Researcher: The target is large ribosomal subunit protein bL21: MYAIVESGGKQFRVEPGKVFFTERVVGKGEGEEVKLDKVLMVKTDDGKVLVGKPYLENVEIKGTIVEHGRARKVIVGKFRPRKNYRRIKGHRQWYTAIKVEEIQVK

The starting minibinder is: GEFERRVEELRREVYSKFDNTMREYDRLKDGLKPETRAVIETLGNEVRNIIEDEMANLGDDAIEVLENLIEFVEDFAEIMHRLLAEQ

Predicted structure:
């Protein structure tokens, strides 16, 4: 079972029990519960796929904030395919790591 | 090295499978209801965005990540084929 969610303007493939890294979630601390309410797609354990238009209204995804952090180097960011340029621009991005606890289709 | 070569092979496979799926869609889309086209195109854009983000964040687990992306693209293709068959 997995879902596609939208968080911080980006899309993520999420699975129960796994952690994903999204743009900063404001107003909640480590250990707090979050609901991912912009659910684009769910693949159920029996292989059934539900696709939103654009969001599924009857799916609830709960997660727990594991950490808020800041990317410290390019390894956390993109590997650039153009090999003749490897300049680090010095921008570090705030992130929130969220453990997905459950995906519930109502 | 060997790791880098394998990573590049898998990256090409992910993109090739995704591109082939979208080409098949392009050949068949004129026979679909507009709402079905919108669903497939929206999902395809979401899948592309996930592929690009995960490609940009490859690390020591790159082979596992890329193998999972191959499965993900195959799931997208299966979804597309099911939606085509429901027409």
């Amino acid at each position: 079972m997995y879902a596609i969610v939208e968080s911080g303007g980006k899309q993520f493939r999420v699975e129960p029990g796994k952690v994903f890294f999204t743009e900063r979630v404001v107003g909640k601390g480590e250990g707090e519960e979050v609901k991912l309410d912009k659910v684009l797609m769910v693949k159920t354990d029996d292989g059934k796929v539900l696709v939103g238009k654009p969001y599924l209204e009857n799916v609830e995804i709960k997660g727990t904030i594991v950490e808020h952090g800041r990317a410290r180097k390019v390894i956390v960011g993109k590997f650039r395919p153009r090999k003749n340029y490897r300049r680090i621009k010095g921008h570090r991005q705030w992130y929130t790591a969220i453990k997905v606890e459950e995906i519930q289709v109502k | 090295g060997e790791f880098e070569r394998r990573v590049e092979e898998l990256r090409r496979e992910v993109y090739s499978k995704f591109d082939n799926t979208m080409r098949e869609y392009d050949r068949l889309k004129d026979g679909l209801k507009p709402e079905t086209r919108a669903v497939i195109e929206t999902l395809g854009n979401e899948v592309r965005n996930i592929i690009e983000d995960e490609m940009a964040n490859l690390g020591d687990d790159a082979i596992e990540v890329l193998e999972n992306l191959i499965e993900f693209v195959e799931d997208f293709a299966e979804i597309m084929h099911r939606l085509l068959a429901e027409q």

Modeller: All structures and outcomes here are computed from models of the interface, not measured.

Researcher: If the binder acquires E to A at position 46, which way does binding move?

Modeller: Sharply upward, the predictions say, making this the incumbent. On helix 2, E46 lies against the target's Q11 and L40. Alanine keeps only Q11, the pose shifts, and binder E54 gains a salt bridge to target R13. A small, uncharged side chain may let the helix settle better against these strands.

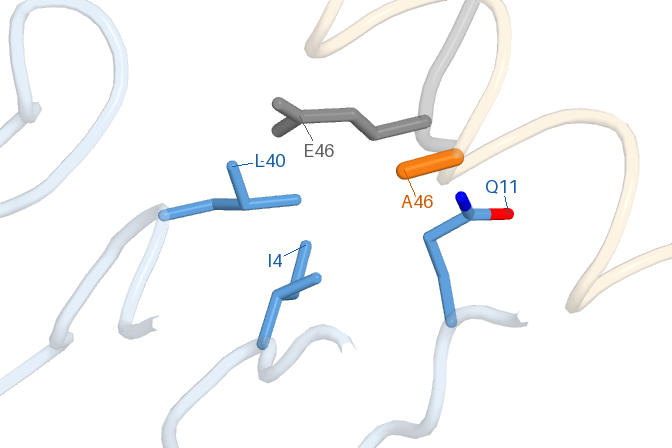
E to A at position 46 beside target I4, Q11 and L40, with the old side chain gray, the new one orange and target residues blue. In every panel, a dashed line is a polar contact in that particular model; the text goes by what most predictions agree on, which may be fewer bonds.

Researcher: Is E to L at position 35, with A to D at 46, an improvement or a regression?

Modeller: A large predicted regression, so the incumbent stays. Binder position 35 goes from no lasting contact to grazing target K53, and D46 still meets target Q11. The pose shifts, separating binder I79 from target V51 and binder R82 from target V49. Restoring an acid at 46 is the likelier cause, though it is not isolated.

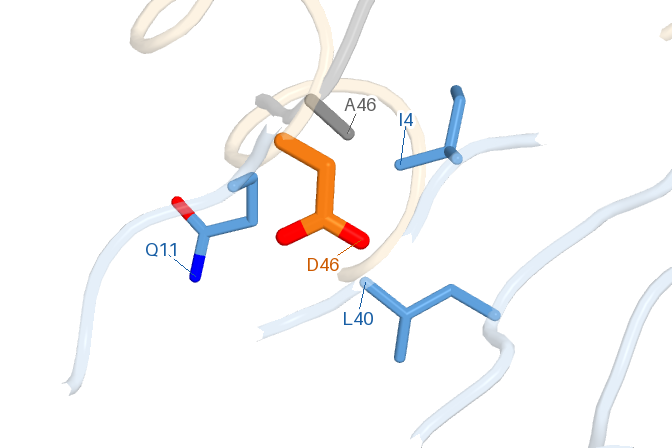
A to D at position 46, with target I4, Q11 and L40.

Researcher: Would E to A at position 54, with I to V at 79, make a stronger or weaker binder?

Modeller: Stronger, as modelled, and both replacements carry forward. A54 gives up the salt bridge to target R13. On helix 3, the shorter V79 keeps target V49 and V51 but leaves M41. Valine may fit that hydrophobic patch more comfortably, but either replacement could account for the gain.

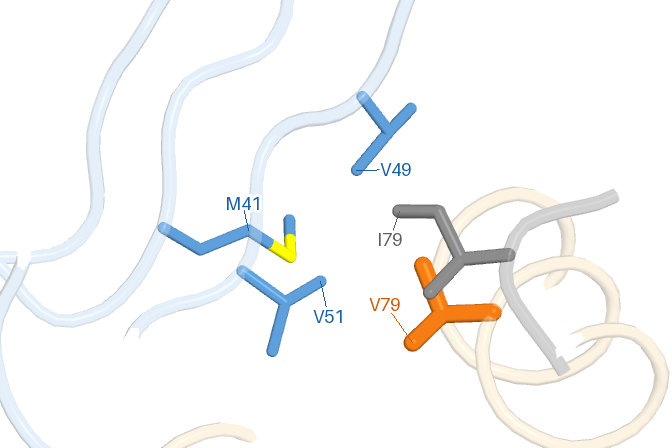
I to V at position 79, with target M41, V49 and V51.

Researcher: Where does binding go with N to L at position 49 and I to S at 50?

Modeller: Steeply downward in the prediction, so neither is kept. Leucine cannot make N49's hydrogen bond to target Q11. I50 nestles among target I4, Q11, F12 and R13, whereas serine only brushes R13. In the shifted pose, binder T42 reaches target L40 and binder N45 bonds to Q11, apparently too little to compensate.

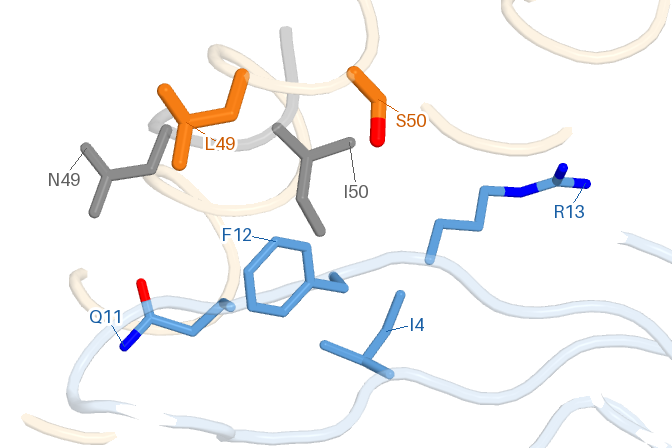
N to L at position 49 and I to S at 50, with target I4, Q11, F12 and R13.

Researcher: Does E to P at position 2 improve on the incumbent or set it back?

Modeller: Neither; predicted binding is on par, and the incumbent stands. This position opens helix 1, where neither residue engages the target. Proline is often tolerated in a helix's first turn.

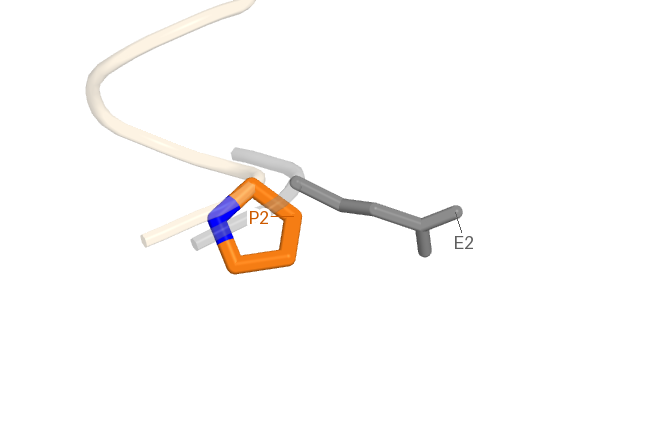
E to P at position 2, with no target residue close enough to draw.

Researcher: Stronger or weaker with A to T at position 46 and D to I at 75?

Modeller: Much weaker, by prediction, and both are dropped. Binder D75 has a hydrogen bond to target Y2 and a salt bridge to target K43. Isoleucine can form neither and meets target I4 instead. The binder adopts a different pose, with T46 leaving target Q11 to skim L40, G52 and P54. Lost polar pairing, added bulk at 46, or both could be responsible.

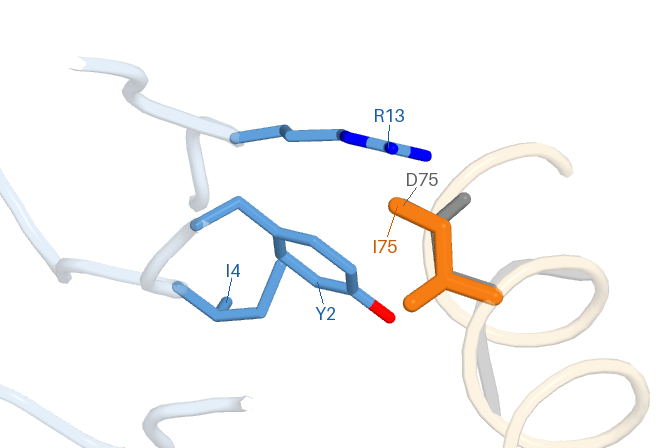
D to I at position 75, with the old binder laid onto the new pose beside target Y2, I4 and R13.

Researcher: Suppose the incumbent takes E to P at position 2 and F to V at 72. Which way does binding move?

Modeller: Upward, the models suggest, and this becomes the incumbent. P2 makes no steady contact. On helix 3, F72 touches target Y2, I4 and R13, and valine lets go of I4. The pose shifts: binder E64 forms a salt bridge with target K18, binder N68 and E71 meet target R13 and Y2 respectively, and binder I50 leaves R13. Since proline alone changes little, valine probably drives the gain, perhaps by letting more of helix 3 approach.

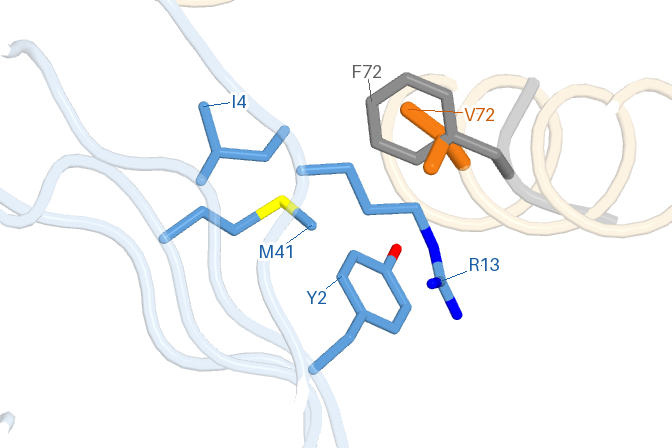
F to V at position 72, with target Y2, I4, R13 and M41.

Researcher: Is V to L at position 72, with R to E at 82, a step forward or back?

Modeller: Neither; computed binding is level, so the incumbent holds. L72 keeps target Y2 and trades R13 for I4, while binder I50 regains R13. E82 loses arginine's hydrogen bond to the backbone of target V49. These changes may be minor or may cancel.

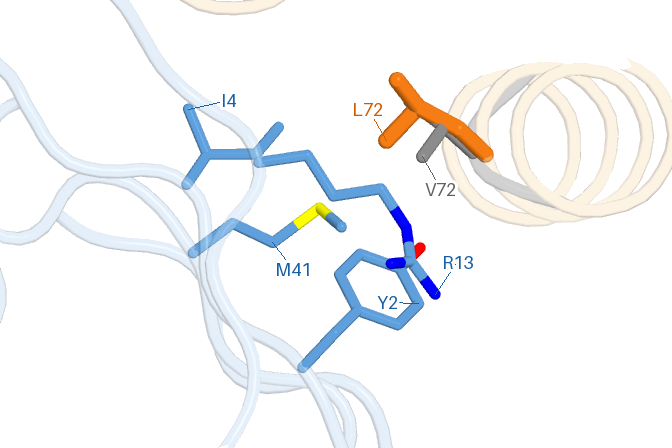
V to L at position 72, with target Y2, I4, R13 and M41.

Researcher: Would you call the binder stronger or weaker with E to W at position 64?

Modeller: Comparable in the prediction, so E64 stays. Its salt bridge with target K18 gives way to tryptophan resting against that lysine, whose long hydrocarbon stem plausibly offers an alternative contact.

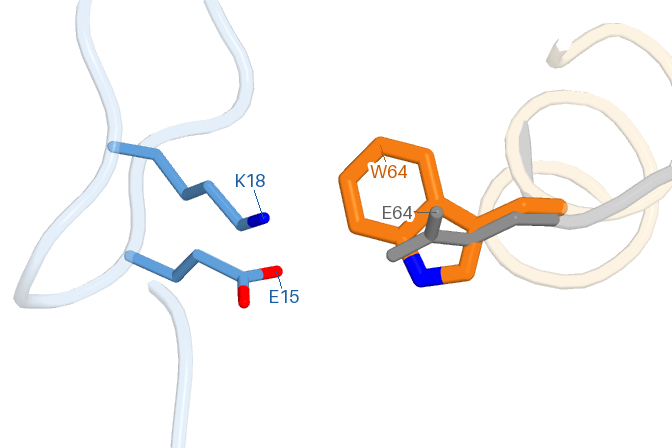
E to W at position 64, with target E15 and K18.

Researcher: Which direction does R to M at position 82 take binding?

Modeller: Probably nowhere; the prediction is flat and R82 remains. Methionine only grazes target V49, so arginine's hydrogen bond to that backbone seems to add little.

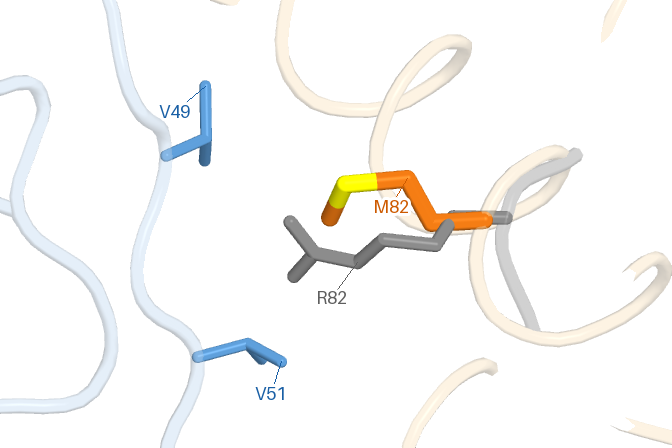
R to M at position 82, with target V49 and V51.

Researcher: Is V to A at position 72, with R to I at 82, an improvement or a regression?

Modeller: On par, as modelled, and neither is adopted. A72 loses target R13 and only just reaches Y2, while I82 has no stable partner. The thinner contacts do not explain why this round holds level.

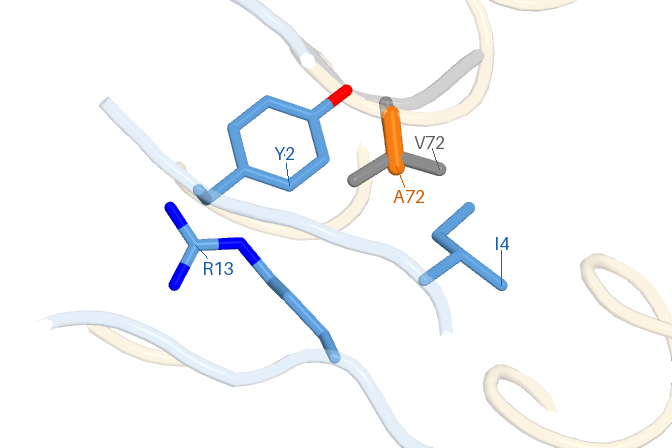
V to A at position 72, with target Y2, I4 and R13.

Researcher: Does V to I at position 39 strengthen or weaken binding?

Modeller: Neither is expected, and valine stays. Both side chains lean from helix 2 onto K53 in a target loop, and the extra carbon finds no new partner.

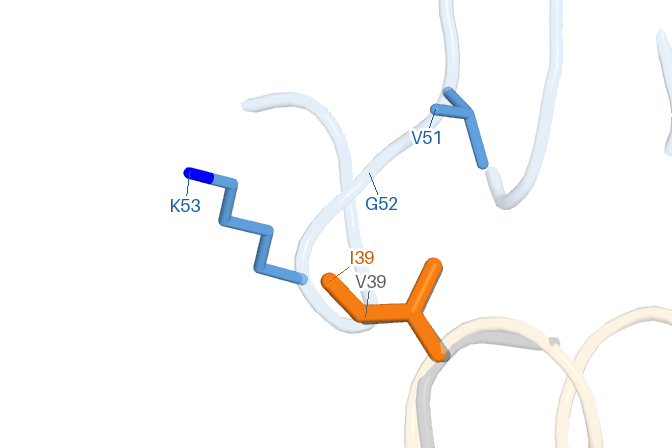
V to I at position 39, with target V51, G52 and K53.

Researcher: How would binding move with S to E at position 16 and D to N at 19?

Modeller: It is predicted to stay flat, leaving the incumbent in place. Both positions lie on helix 1 without lasting target contact before or after, which probably explains why their charges matter little.

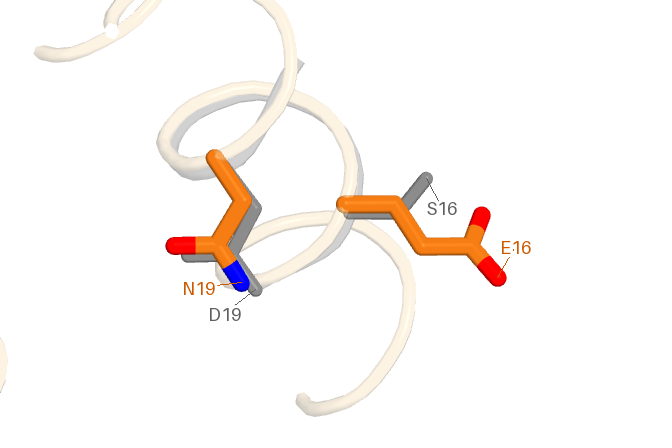
S to E at position 16 and D to N at 19, with no target residue near enough to draw.

Researcher: Is S to E at position 16 a gain or a loss when paired with V to I at 39?

Modeller: Neither in computed binding, so both are set aside. Binder E16 remains off the interface, and I39 meets target K53 just as valine does.

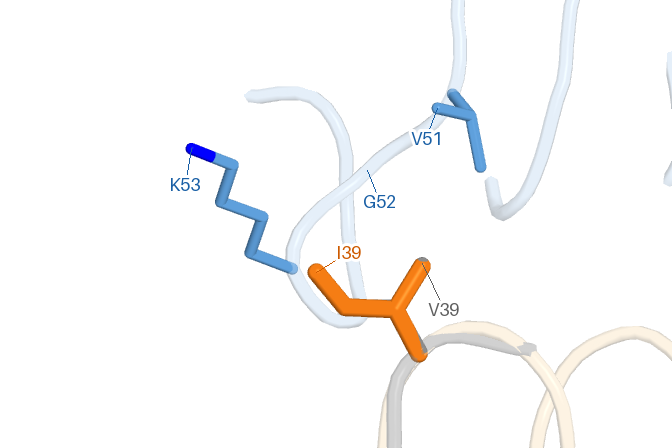
V to I at position 39, beside target V51, G52 and K53.

Researcher: Would N to D at position 68, with V to L at 72, bind more strongly or more weakly?

Modeller: About equally, by prediction, and the incumbent stands. D68 adds a salt bridge to its contact with target R13 but sits near target E15, where repulsion may offset the attraction. L72 again swaps target R13 for I4, and binder I50 regains R13.

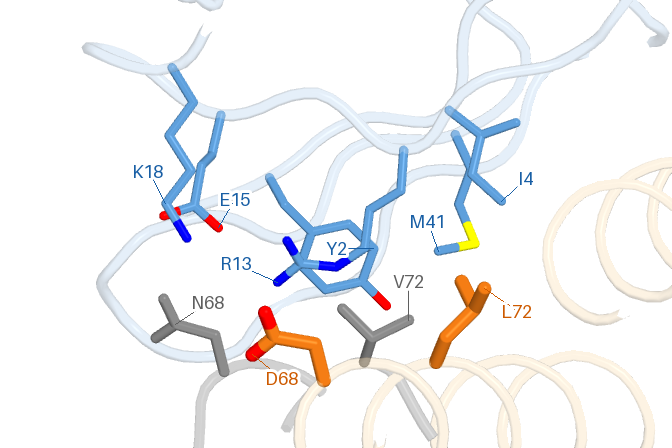
N to D at position 68 and V to L at 72, with target Y2, I4, R13, E15, K18 and M41.

Researcher: With N to S at position 49 and H to N at 81, where does binding head?

Modeller: Nowhere much in the models, so neither carries forward. Serine preserves the hydrogen bond to target Q11, and binder position 81 has no steady contact either way.

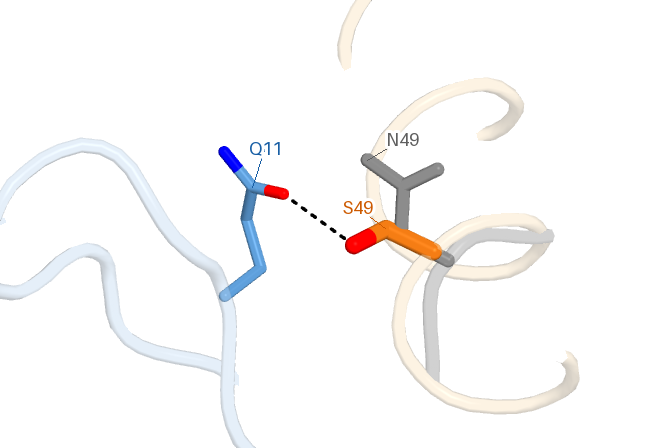
N to S at position 49, with target Q11.

Researcher: Which design ranks best overall?

Modeller: The incumbent from round seven, carrying P2, A46, A54, V72 and V79, is predicted to bind far better than the start, with a confidently modelled interface: GPFERRVEELRREVYSKFDNTMREYDRLKDGLKPETRAVIETLGNAVRNIIEDAMANLGDDAIEVLENLIEVVEDFAEVMHRLLAEQ

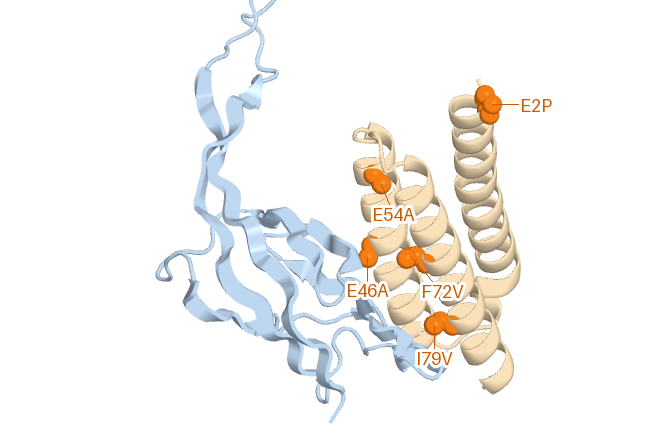
The whole final complex, with the target pale blue, the binder pale orange and side chains that differ from the start as orange spheres.

Researcher: What does this target want from a binder?

Modeller: The predictions favor helices 2 and 3 lying across its strands with compact nonpolar side chains: alanine at 46 against target Q11, and valine rather than phenylalanine at 72 against target Y2 and R13. Leucine and alanine also hold level at 72, each alongside another replacement. Binder L43 covers target M41, binder I50 covers target I4 and F12, and binder V79 covers target V49 and V51.

Around that core, they favor a hydrogen-bonding residue at 49 for target Q11 and aspartate at 75 for target Y2 and K43. Binder positions 39, 64 and 82 look more forgiving. They argue against an acid at 46 and, with less certainty because the replacements come in pairs, against threonine there, a small polar residue at 50, or hydrophobic residues at 49 and 75.